The target is an ADP-ribosylation factor family protein from Tritrichomonas foetus.

Target sequence: MYDDIKLKVYDLGGNAKFRSVWTRYFAEIWGFIYVVDAADPERFEESKEQLRQMLEHKMLKGKPFIVVANKQDLPNAVNAEKLKKTFNLKSCKKATFVDASVTTIVDNKCNEGVSNAVSALIGKILTDFEKIGQRRVLDMREQEDIENKERAEKLARLQAKREEEEKAREQNESAHQEQTVDA

Starting minibinder: QPPKYTVEPDEEEMLPLFVAIANATDDEDDDAGAALFLLDLLPADAEDDAADGEYYFVFRVRRRQ

Co-folded model of the target and the binder:
Amino acid sequence: MYDDIKLKVYDLGGNAKFRSVWTRYFAEIWGFIYVVDAADPERFEESKEQLRQMLEHKMLKGKPFIVVANKQDLPNAVNAEKLKKTFNLKSCKKATFVDASVTTIVDNKCNEGVSNAVSALIGKILTDFEKIGQRRVLDMREQEDIENKERAEKLARLQAKREEEEKAREQNESAHQEQTVDA
Amino acid sequence: QPPKYTVEPDEEEMLPLFVAIANATDDEDDDAGAALFLLDLLPADAEDDAADGEYYFVFRVRRRQ
């Protein structure tokens, strides 16, 4: 049997400063790719802790992922095997770590290691399709409820702020009317 | 054990994703030395409405017996 699937990939790397918006996607996605600057060991603790916190999110439980040890063209880069040992996370025990660099794209051909890892990731998603999909439906409903509640709370705060501003303006107008006599 | 599914991507179509991955941890001010790509499955007939920072791919999938 042969089917086509369409995959949408959100590239959130360029907006890392807005990490709070990442959690809004966790309900709908089927898996992810976590790309680490493997040539910057001083930041490994941050990269590790960010991944650890992500993987504790209930909506990501059971969703497959890979970790890319990037920048392997640089002499200081830690390879995927060593990065996995350095991270030493329980949730990463069965995860694929793979090497990548800018120099692996030659003549419009992709890095074979990354290509194989992405293909295997999609294959794992499809193997777990029913399990992930059933939970995804429930999680997306929960996420919608969370966002509706957040919007309602934000509206209530804006309405309260407007009422305070209107009250202050009314008090200022009353004080101004009392003061117009002596100017 | 062979995987339950064989995934056959078009490498030319996937090239933009691999370029994005290779450039993802550049020297700009990211907070953790890492970047994230999130994967969503869509129906095969879904519209390609890619915003900035979004990519679409079509994969051919064969089930193993």

Every structure and binding outcome described here comes from computational prediction rather than measurement.

## Candidate 1

The D29E/L42E/R60P variant's affinity is estimated to be close to that of the starting sequence, which remains the working design. In the loop after the binder's second strand, E42 keeps leucine's backbone hydrogen bonding to target K6 and trades packing against target K8 for a salt bridge. Strand residue 60 loses its contact with target Y2, and loop residue E29 only grazes the target. Gains and losses may cancel.

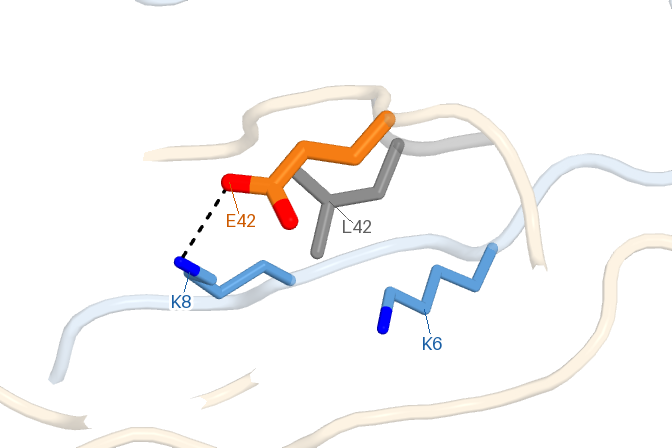
L42E beside target K6 and K8, with the old side chain gray, the new one orange and target residues blue. Here and below, any dashes link polar atoms that lie close in one sampled model; the discussion ignores those that don't recur across predictions.

## Candidate 2

For variant A24R/L36A/R63M, predicted affinity is far below that of the working design. No reliable binding arrangement emerges, so only the old contacts offer clues. L36, in the second strand, lay against target W22, F32 and M54, and alanine would leave that hydrophobic site underfilled. Arginine may also be too large for helix position 24, beside target V35.

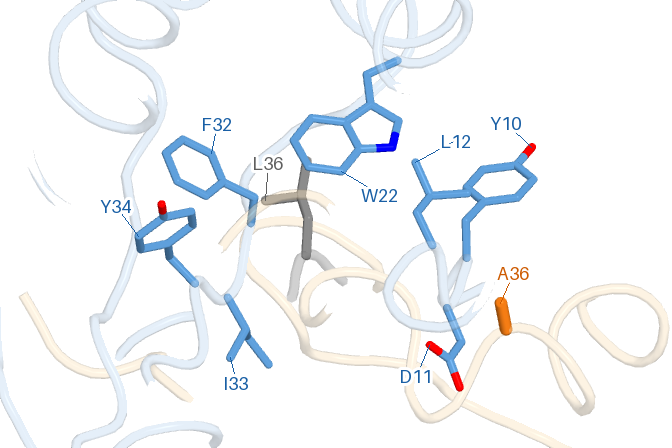
L36A, laid onto the earlier design's pose, near target L12, W22, F32 and Y34.

## Candidate 3

Introducing E11L, L38A and D40R is predicted to strengthen binding. In the second strand, D40 sat near the like charge of target E28. R40 forms a salt bridge with it and hydrogen-bonds to target Y10, a plausible gain even though attraction to target R136 becomes repulsion. A38 keeps most of leucine's contacts, losing target Y25, while helix residue L11 brushes target S115. All three substitutions enter the working design.

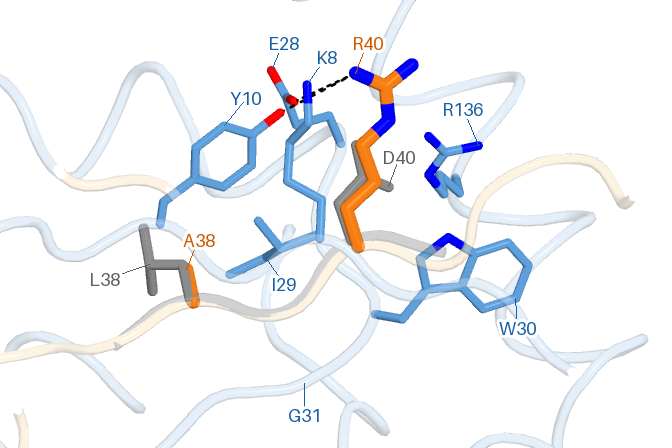
L38A and D40R with target Y10, E28, I29 and R136.

## Candidate 4

The L15N/L39V/F57Y variant's affinity is estimated to be lower than the working design's. Valine at second-strand position 39 no longer reaches target F32 or L121. In the third strand, Y57 makes backbone hydrogen bonds to target V9 instead of target L7, suggesting disturbed strand pairing. Helix residue N15 makes little contact, and the cause cannot be assigned to one substitution.

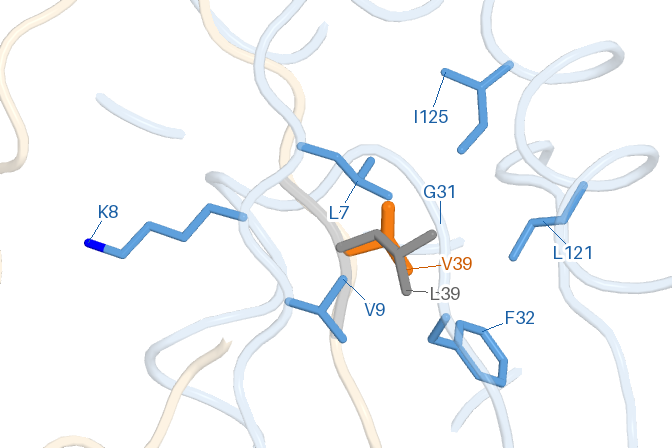
L39V among target L7, V9, F32 and L121.

## Candidate 5

For variant A32E/L39A/F59L, predicted affinity is similar, and the working design stays unchanged. A39 gives up leucine's packing but retains backbone hydrogen bonds to target W30 and G31, so lost bulk here is unlikely to explain candidate 4 alone. Loop residue E32 moves from target S47 toward target G14, N15 and A16, perhaps compensating. Third-strand L59 loses target I122 but still covers target L7.

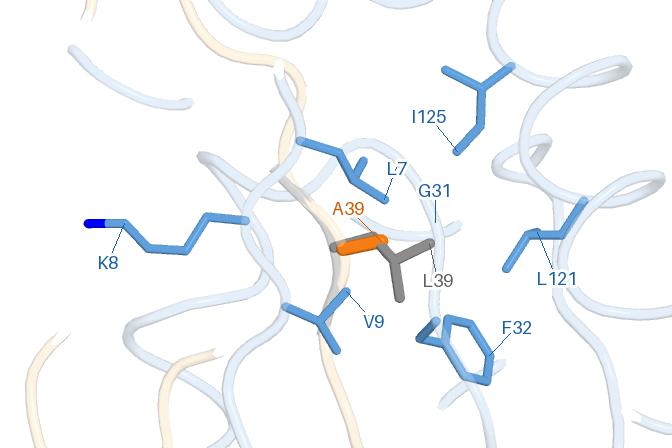
L39A with target L7, G31, F32 and L121.

## Candidate 6

Introducing L17S, A38L and F59R is expected to weaken binding greatly. R59 hydrogen-bonds to target S119 but abandons phenylalanine's packing against target L7 and I122, and a charge probably suits this nonpolar site poorly. Helix position 17 loses a slight contact with target V9. L38 adds contacts with target Y25 and F32, yet the variant still falls short.

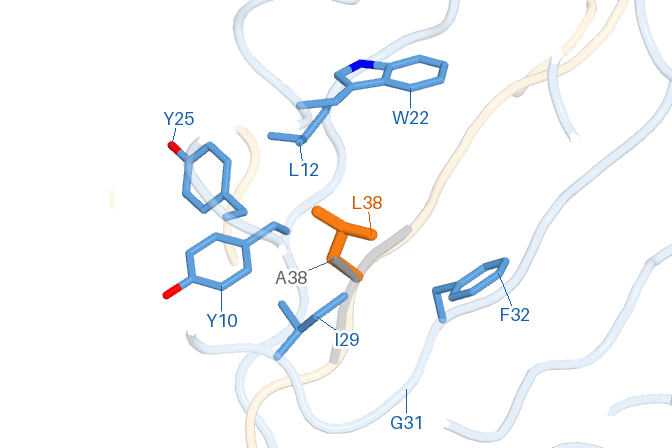
A38L near target Y10, Y25, I29 and F32.

## Candidate 7

The F37Y/L39K variant's affinity is estimated to be far lower than the working design's. The second strand appears to slip by one residue. Y37 leaves target I33 and V35 to pair with target Y10, formerly the partner of binder position 38. K39 leaves its hydrophobic surroundings for a salt bridge with target E28. Avoiding burial of the lysine could drive this shift.

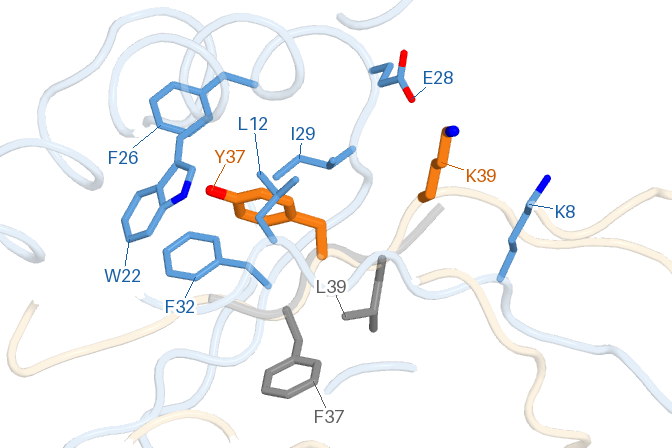
F37Y and L39K with target K8, W22, E28 and F32.

## Candidate 8

For variant Y5K/A35F/F37W, predicted affinity is much lower than the working design's. In the first strand, K5 loses tyrosine's packing against target L126 and T127. W37 keeps its backbone pairing but no longer packs against target I33 or V35, while F35 adds contact with target G14. Enlarging two nearby strand residues may spoil their fit.

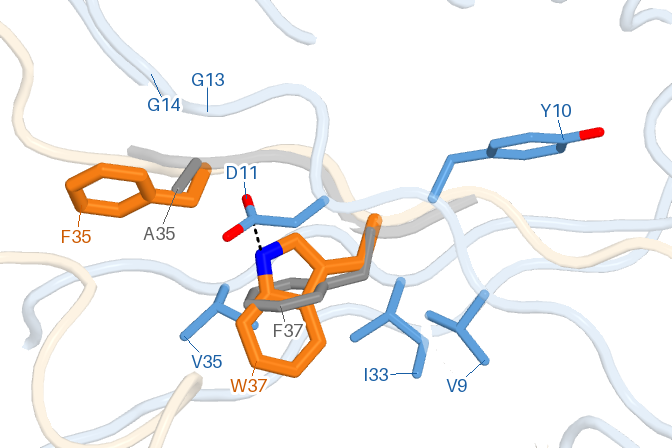
F37W and A35F beside target G13, G14, I33 and V35.

## Candidate 9

Introducing I21P and A32G is predicted to lower binding sharply. I21 packed against target V35 and made a backbone hydrogen bond to target N70. Proline does neither, and it commonly distorts helices. G32 exchanges alanine's contacts with target E46 and S47 for a backbone hydrogen bond to target R19, so the loop may also be less well anchored.

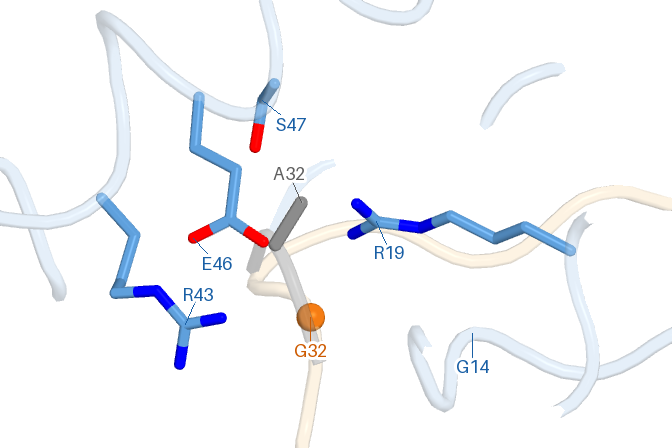
A32G near target R19, E46 and S47.

## Candidate 10

The F37H/D49Y/R60W variant's affinity is estimated to fall below the working design's. The smaller, more polar H37 loses packing against target I33 and V35, and loop residue Y49 forfeits aspartate's salt bridge with target K8. W60 trades target Y2 for target D4, I5 and K6, apparently without making up the difference.

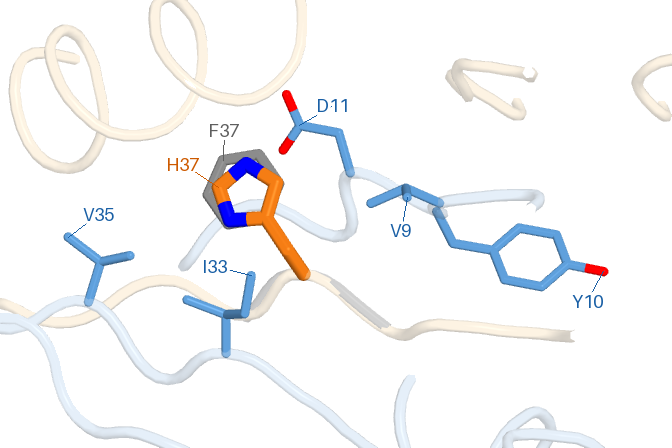
F37H with target V9, D11, I33 and V35.

## Candidate 11

For variant V7P/A38L/V58T, predicted affinity is lower than the working design's. First-strand V7 lay against target S119 and I122, whereas proline touches target G123 and lacks the backbone NH that strands use for pairing. T58 keeps valine's contact with target D4. L38 again reaches target Y25, and again the extra contact accompanies no overall gain.

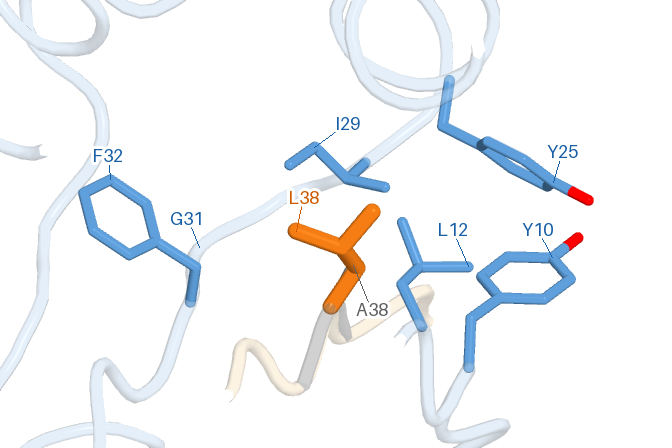
A38L beside target Y10, L12, Y25 and I29.

## Candidate 12

Introducing T6E, L15E and D30N is expected to raise binding. Loop residue D30 only skimmed the target, but N30 rests against target G14 and makes a backbone hydrogen bond to target R43. Neighboring binder D31 gains a salt bridge with target R19, suggesting a better seated loop. Positions 6 and 15 have no persistent contacts before or after, leaving their contribution unexplained. This candidate becomes the working design.

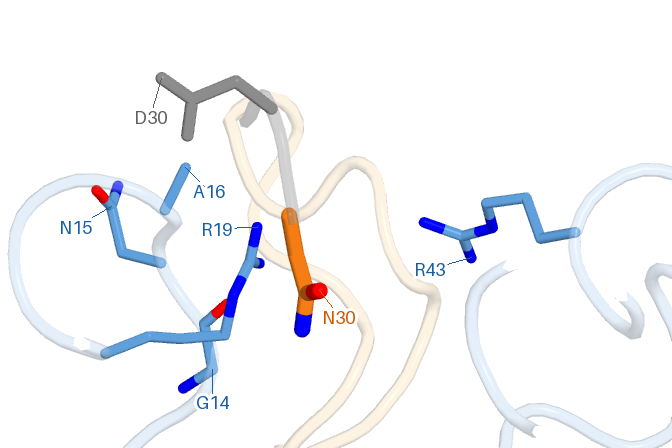
D30N with target G14, R19 and R43.

## Candidate 13

The F37L/A38Y variant's affinity is estimated to be far below the working design's. L37 loses packing against target I33. Y38 extends to target W22, Y25 and F26, while binder L36 loses its packing against target L12. The large ring may crowd its neighbor, although the effects of the two substitutions cannot be separated.

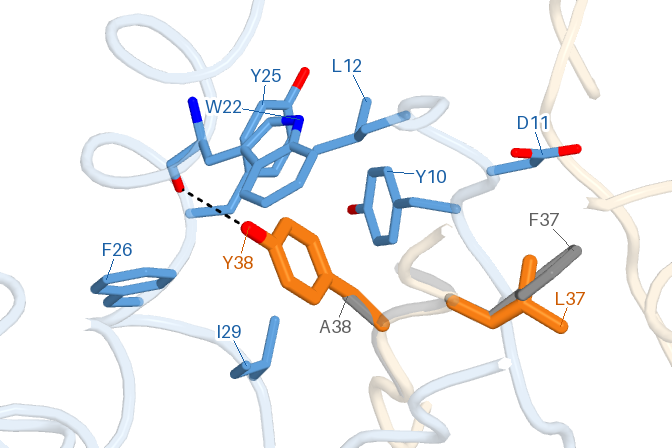
A38Y and F37L near target L12, W22, Y25 and F26.

## Candidate 14

For variant L11H/Y56A/F59W, predicted affinity is lower than the working design's. Third-strand A56 loses tyrosine's packing and hydrogen bond with target K8, a plausible cost. H11 swaps contact with target E112 for a hydrogen bond to target S115. W59 retains phenylalanine's partners and adds target S119, so its contacts show no obvious defect.

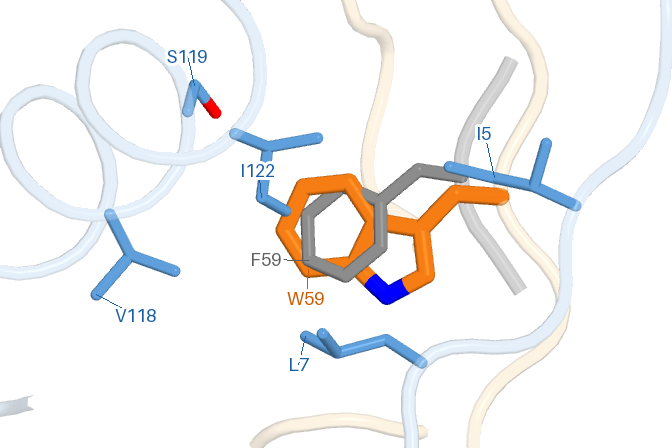
F59W against target L7, V118, S119 and I122.

## Candidate 15

Introducing L11V, L42E and E54Y is predicted to weaken binding. The shorter V11 no longer reaches target E112. E42 again forms a salt bridge with target K8, but third-strand Y54 reduces glutamate's salt bridge with that same lysine to a hydrogen bond. Since L42E was tolerated in candidate 1, the other substitutions are likelier causes.

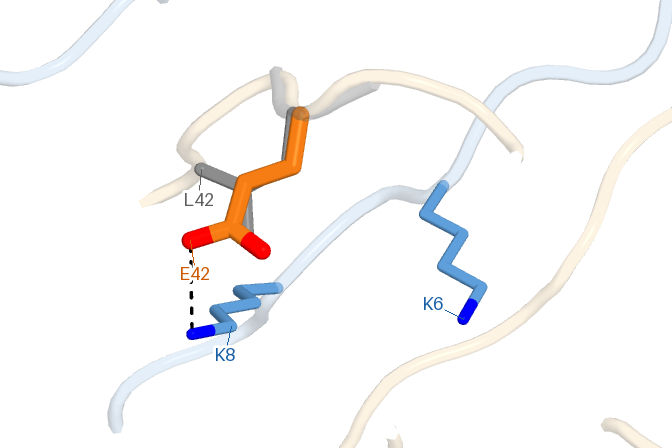
L42E next to target K6 and K8.

## Candidate 16

The L11N/F37W/R60H variant's affinity is estimated to be much lower than the working design's. N11 loses target E112, and binder P9 and M14 lose target S115, suggesting a loosened helix. W37 holds target I33 this time but again loses target V35. H60 gains a hydrogen bond to target D4, apparently too little to compensate.

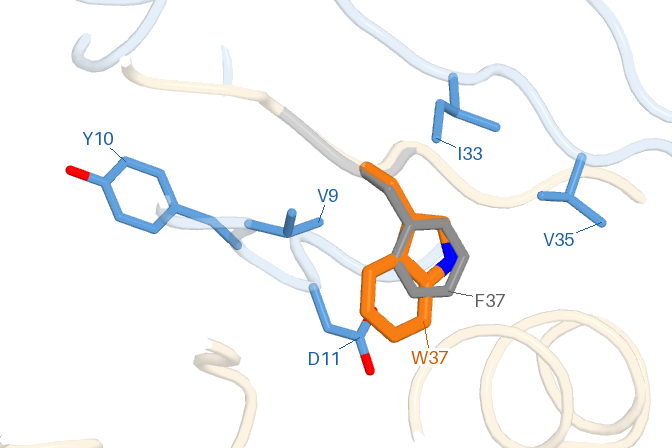
F37W with target V9, Y10, I33 and V35.

## Candidate 17

For variant P9G/N30L, predicted affinity is higher, and both substitutions join the working design. L30 retains asparagine's contacts with target G14 and R43, the latter through its backbone, which needs no polar side chain. Binder D31 gains contacts with target G14 and A16, and binder A32 with target Q50. G9, just before the helix, gives up proline's packing against target S115. The gain may therefore come indirectly from loop adjustments.

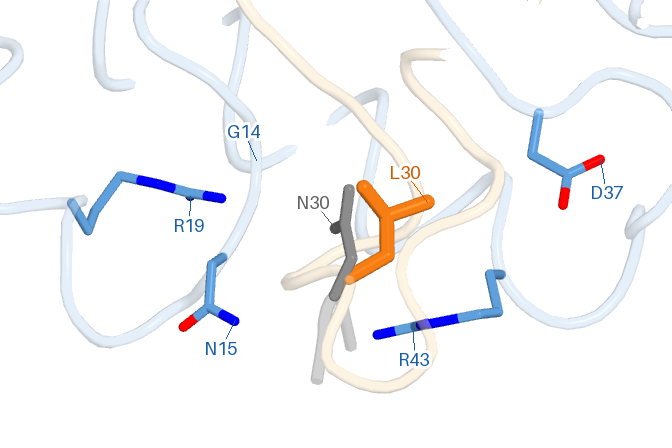
N30L near target G14, R19 and R43.

## Candidate 18

Introducing V7Q, L36Q and E54M is expected to reduce binding greatly. Q36 puts a polar amide into the hydrophobic site by target W22 and M54, losing target F32 and the backbone pairing with target G13. Q7 only grazes target S119 and I122, where valine packed, and binder M54 cannot keep the salt bridge to target K8. Each loss could contribute.

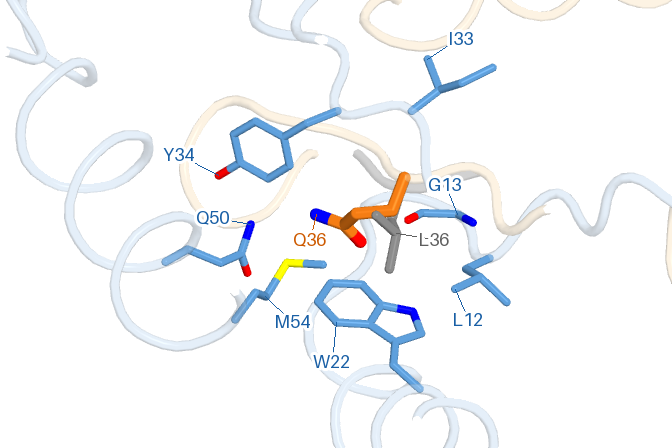
L36Q among target L12, W22, Y34 and M54.

## The resulting design

Candidate 17 is the best overall, with a confidently modelled interface and predicted binding far stronger than the starting design's. It carries T6E, P9G, E11L, L15E, D30L, L38A and D40R.

Final sequence: QPPKYEVEGDLEEMEPLFVAIANATDDEDLDAGAALFALRLLPADAEDDAADGEYYFVFRVRRRQ

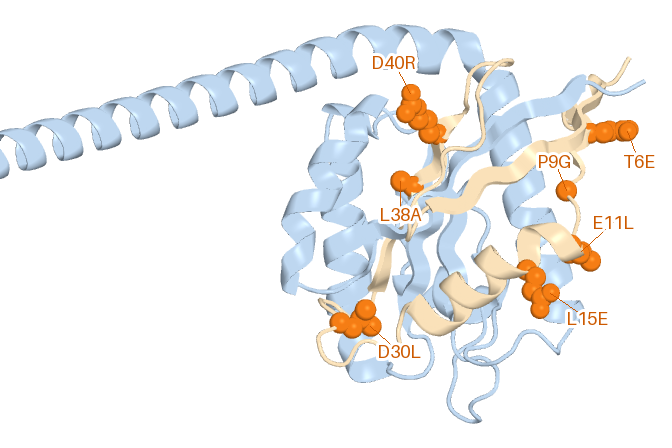
The final complex, with the target pale blue, the binder pale orange and side chains that differ from the start as orange spheres.

The predictions favor a binder whose second and third strands pair with the target's backbone, with binder positions 35 to 40 at the center. Because substitutions came in groups, individual preferences are inferences. Binder position 36 favors leucine against target W22, F32 and M54, and position 37 favors phenylalanine against target V9, I33 and V35; every variant replacing either fares worse. Alanine suffices at 38, and position 39 accepts leucine or, in one combination, alanine. A nonpolar side chain suits 59, beside target L7 and I122.

Around this core, the models favor binder R40 facing target E28, and acidic binder residues at 49 and 54 near target K8. They also favor keeping binder Y5, V7, L11 and I21 packed, with an uncharged residue at 30 and D31 near target R19. They argue against polar or charged side chains at binder positions 36, 39 and 59, added bulk at 35 and 38, and proline at 7 or 21.